A phenylalanine on a β-strand, with an arginine two places before it, marks the binding site on this NlpC/P60 domain-containing protein from Gammaproteobacteria. The binder is a 63-residue minibinder with two helices joined by a loop. Every structure and binding effect described here is a computational prediction, not a measurement.

Target: MERKQYKGMRPHIKSGDLVAWQGRFTNRNILKLFNQQVGHVGIAWVVSNRVFVIHALTKGIVINPLSRLTPFCWLATESDWTDDAQAFALSELGRAYSYVDVVRSVVGLSSISDNGWMCGEFARAVLQQASIPVTKDLPYELVKEVLSLKPENTMIKLT

Starting binder: GKEEILKILQEMHAETQKKLDEVVEKYPGDKSFKKTEESEKALEEVVFLLAVLIILRVLMRRL

Substitutions are always in the binder. Each mutant is built on and compared with the current lead, initially the starting binder.

## Mutant 1: V24F, F33L, R61K

This set is predicted to underperform the current lead. In the lead, binder V24 rests against target V47, S48 and R50, binder F33 against target F52, P65 and nearby arginines, and binder R61 pairs with target D83 and D84. The mutant cannot be placed reliably, so the cause stays open.

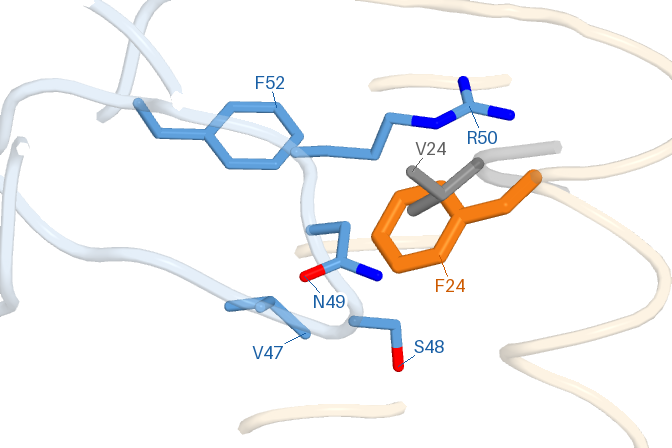
V24F near target V47, S48, R50 and F52, with the old side chain gray, the new one orange and target residues blue. Here and below, any dashes link polar atoms that lie close in one sampled model; a bond that most other predictions lack is treated as absent in the text.

## Mutant 2: P28F, F48E

With P28F and F48E, the design is predicted to bind better than the current lead. At the end of helix 1, proline offers only a backbone hydrogen bond to target R50, whereas phenylalanine covers target F52 and P65. Binder E25 and D30 also gain salt bridges to target R50. These gains plausibly outweigh losing binder F48's contact with target Y99. Both substitutions are carried forward.

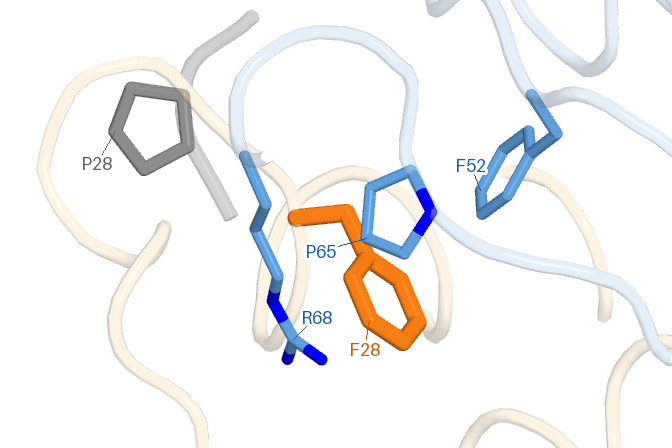
P28F beside target F52, P65 and R68, with the old binder overlaid on the new pose.

## Mutant 3: D30E, F33D

The computed verdict on this pair is beneficial. Binder F33, which by now only grazes target S67 and R68, becomes an aspartate that forms salt bridges with target R50 and R68 and hydrogen-bonds to S67. Binder residue 30 trades target R10 and R50 for K7. An acid seems well suited between the arginines, though the substitutions share the credit. Both are kept.

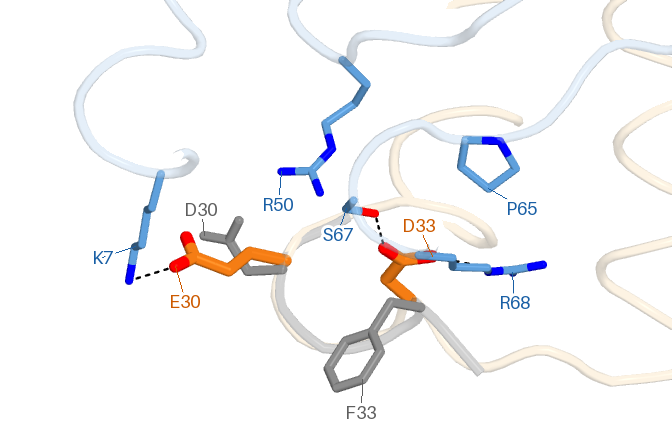
F33D and D30E near target K7, R50, S67 and R68, with the old binder overlaid on the new pose.

## Mutant 4: D21L, L43T

Predicted affinity after D21L and L43T turns out much lower. No trustworthy pose emerges. Leucine cannot reproduce binder D21's hydrogen bond to target S48, and the small, polar threonine probably covers target F52 and P65 less well than binder L43.

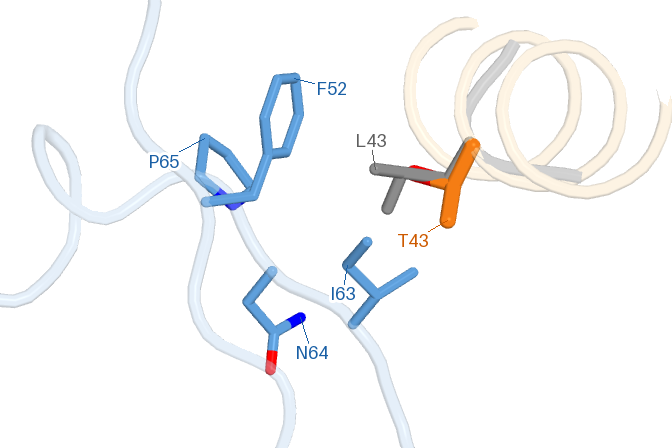
L43T near target F52, I63 and P65, overlaid on the earlier pose.

## Mutant 5: L20T, E44A, I54A

With these substitutions, modelled affinity for the target worsens sharply. Binder L20 sits against target V47, and binder I54 against target Q86, A87 and L90; their smaller replacements only skim the surface. Binder residue 44 also leaves target Y97. Lost hydrophobic packing is a likely explanation.

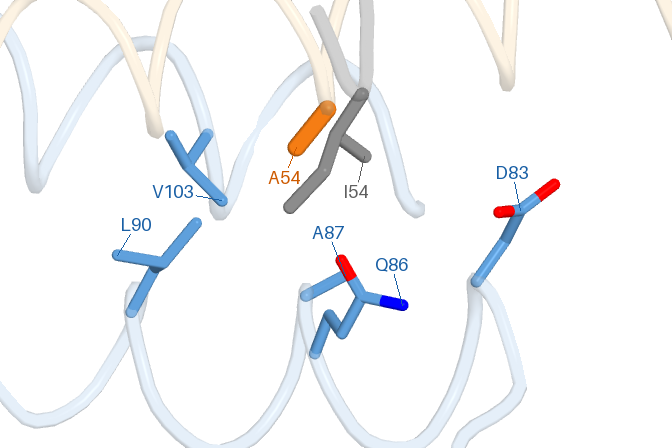
I54A facing target Q86, A87 and L90.

## Mutant 6: E30A, R62M

This pair is expected to fall short of the current lead. Alanine removes binder E30's salt bridge to target K7, and methionine loses binder R62's hydrogen bond to the backbone of target V106. Binder E44 and V47 also part from target Y97. Any of these losses could contribute.

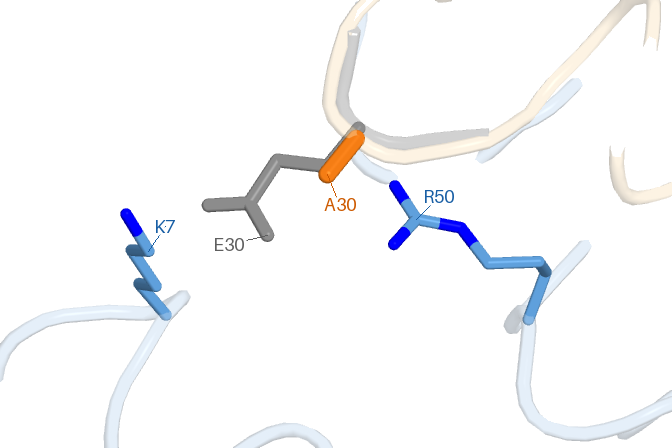
E30A near target K7 and R50.

## Mutant 7: F28N, E30I

F28N with E30I is predicted to make a far poorer binder than the current lead. The pose is too uncertain to read. Asparagine lacks the ring that binder F28 lays against target F52, P65 and R68, and isoleucine cannot form binder E30's salt bridge to target K7.

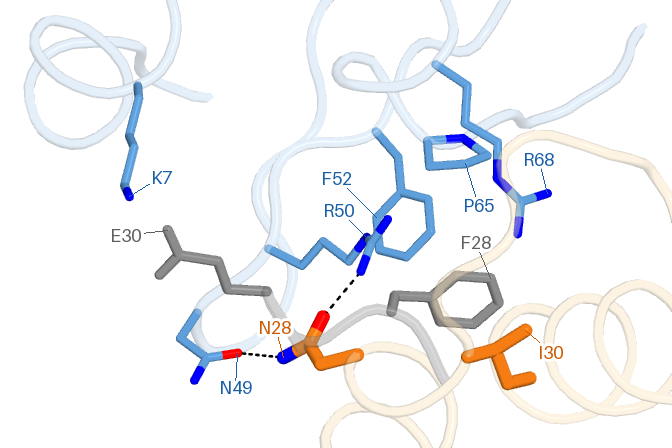
F28N and E30I near target K7, F52, P65 and R68.

## Mutant 8: V47M, R57K

These substitutions are predicted to be detrimental. Binder V47 touches target L93 and Y97; methionine keeps L93 but exchanges Y97 for I63 and Y99. Lysine retains binder R57's salt bridge to target D83 but not its hydrogen bond to Q86, which suggests that charge alone may not replace arginine's branched hydrogen-bonding group.

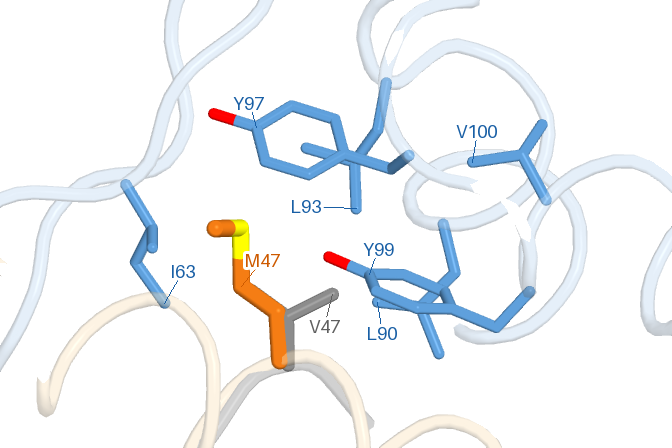
V47M among target I63, L93, Y97 and Y99.

## Mutant 9: S39R, R61K

Computed affinity following S39R and R61K is far lower. Binder S39 hydrogen-bonds to target R68, and arginine puts a like charge there instead. The binder also loses D33's bond to target S67 and E30's to target K7. Since binder K61 preserves the salt bridge to target D83, repulsion at position 39 is the likelier cause.

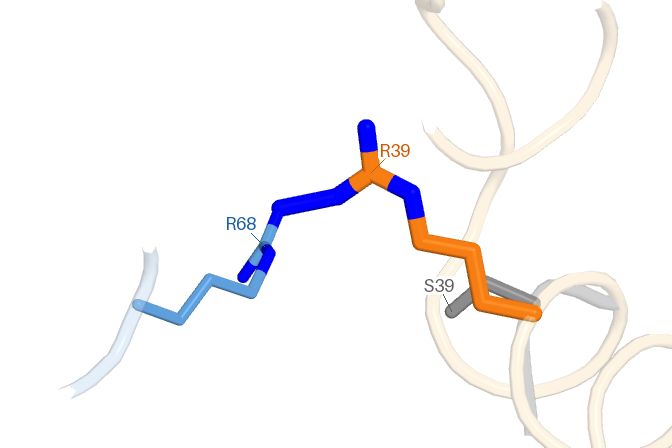
S39R next to target R68.

## Mutant 10: E44A, E48L

With E44A and E48L, predicted affinity is roughly maintained. Binder residue 44 still touches target Y97, and its backbone gains a hydrogen bond to Y99. Leucine keeps binder E48's contact with target Y99 but drops its hydrogen bonds to the S98 and Y99 backbone. Neither glutamate appears essential, which points to L20T or I54A in mutant 5. The lead is unchanged.

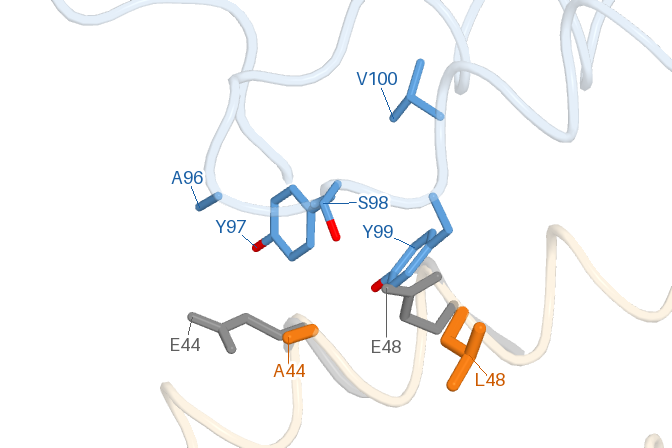
E48L and E44A along target Y97, S98 and Y99.

## Mutant 11: D21N, E40L

This set is predicted to trail the current lead by a wide margin. Asparagine preserves binder D21's hydrogen bond to target S48. Leucine removes binder E40's salt bridge to target R68, and binder D33 loses its bonds to target S67 and R68 too. The weakened network around R68 probably matters most.

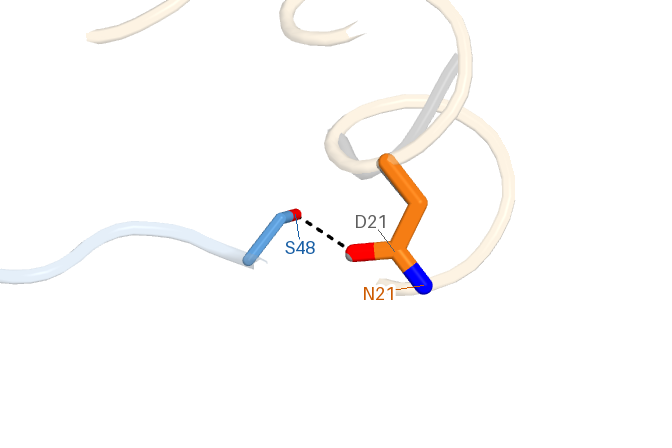
D21N beside target S48.

## Mutant 12: E30M, D33E, V47A

This mutant is expected to be a much weaker binder than the current lead. With no dependable pose, any explanation is tentative. Methionine cannot pair with target K7, glutamate may be too long for binder D33's place between target R50 and R68, and alanine offers target L93 and Y97 less surface than valine.

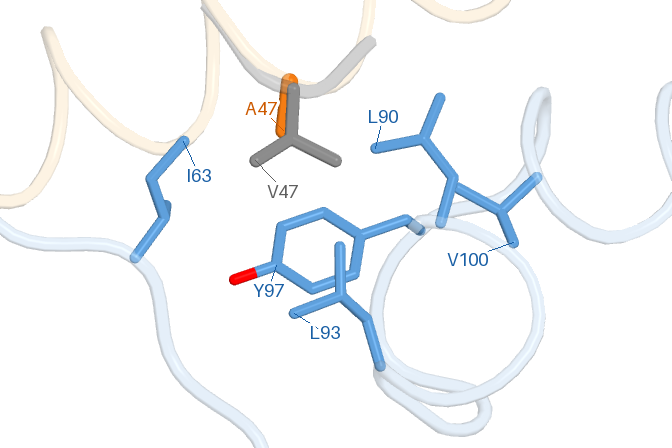
V47A near target L93 and Y97, overlaid on the earlier pose.

## Mutant 13: L43W, R57H

The modelled effect of this pair is strongly detrimental. Again the binder's placement is uncertain. Tryptophan may be too bulky where binder L43 meets target F52 and P65, while the shorter, mostly neutral histidine is unlikely to match binder R57's bonds to target D83 and Q86.

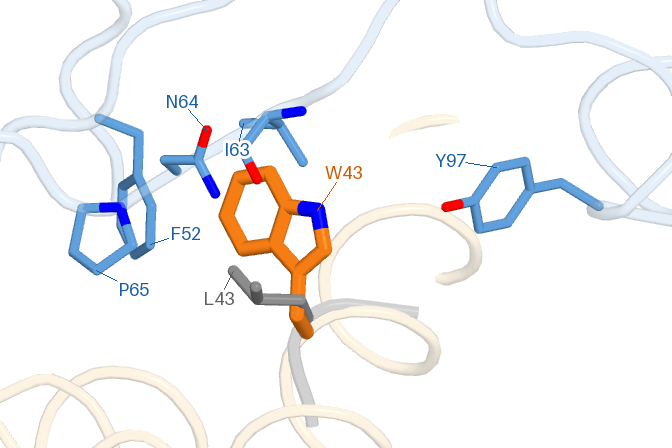
L43W near target F52, I63 and P65, overlaid on the earlier pose.

## Mutant 14: F28L, D33M, I54F

Expected affinity after these substitutions is much lower. Binder L28 keeps target F52 but loses P65 and R68, and binder M33 gives up the salt bridges to target R50 and R68. Binder F54 extends isoleucine's contacts to target D83, V103 and V107, but that either fails to compensate or adds crowding.

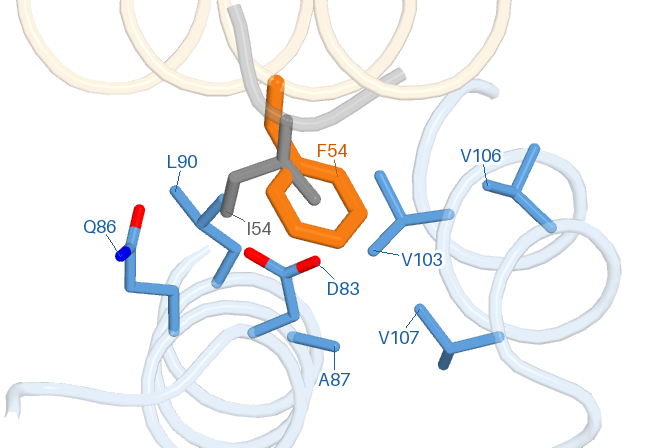
I54F among target D83, Q86, A87, L90, V103 and V107.

## Mutant 15: F28Y, K35E, A51S

With this trio, predicted affinity improves. Binder Y28 meets target R50, F52, P65 and R68 just as phenylalanine does. Binder S51 keeps alanine's contact with target Y99 but loses V100. Binder residue 35 stays against target R68, now with the opposite charge, which may help although no salt bridge appears. All three substitutions are carried forward.

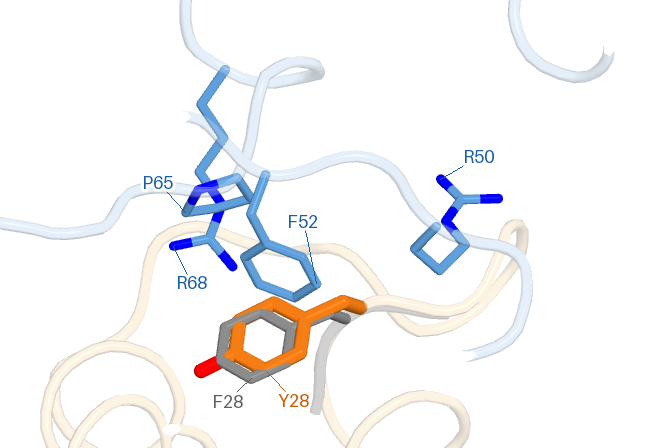
F28Y against target R50, F52, P65 and R68.

## Mutant 16: G29N, S39T

This pair is computed to underperform the current lead badly. Binder N29 gains a backbone hydrogen bond to target R50, and threonine keeps binder S39's bond to target R68. However, binder Y28 loses its contact with that arginine, and binder D33 its salt bridge. Losing a flexible glycine or adding a methyl group may distort the loop.

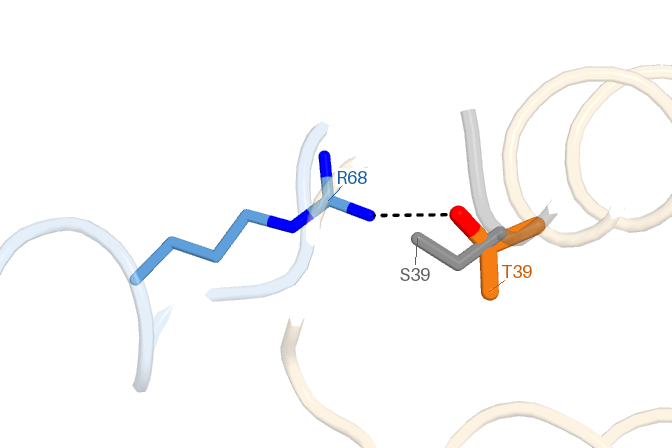
S39T beside target R68.

## Mutant 17: T16V, Y28F

T16V with Y28F is predicted to give a poorer binder than the current lead. Binder residue 16 has no lasting target contact either way, and residue 28 keeps its partners. Binder E48 loses a hydrogen bond to the backbone of target S98, but that bond looks dispensable in mutant 10, so the contacts leave the drop unexplained.

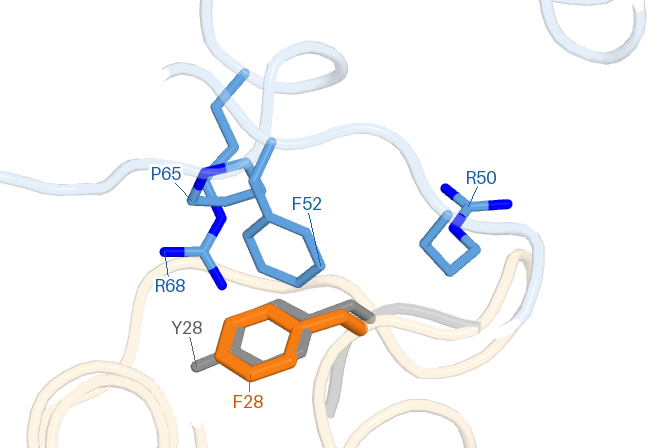
Y28F against target R50, F52, P65 and R68.

## The resulting design

Mutant 15 is the best overall, carrying P28Y, D30E, F33D, K35E, F48E and A51S. It is predicted to bind far better than the starting binder, and its interface is modelled with confidence.

Final binder: GKEEILKILQEMHAETQKKLDEVVEKYYGEKSDKETEESEKALEEVVELLSVLIILRVLMRRL

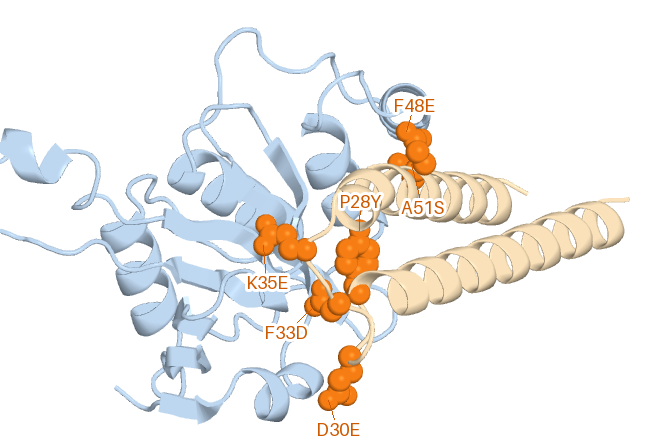
The final complex, with the target pale blue, the binder pale orange and side chains that differ from the start as orange spheres.

## What this target wants

Because substitutions are tested in groups, single-position preferences are inferences. Around target R50 and R68, the predictions favor acidic and small polar binder residues: D33, E40 and S39, with G29 retained and E35 nearby. They favor an aromatic ring at binder position 28, over target F52 and P65, and medium aliphatic side chains at binder L20, L43, V47 and I54. Toward the binder's C-terminus, they favor arginines: R57 and R61 at target D83, and R62 at the target V106 backbone. Binder positions 44 and 48 appear more tolerant.

The predictions argue against adding positive charge beside target R68, stripping acids from around it, or substantially shrinking or enlarging those aliphatic side chains.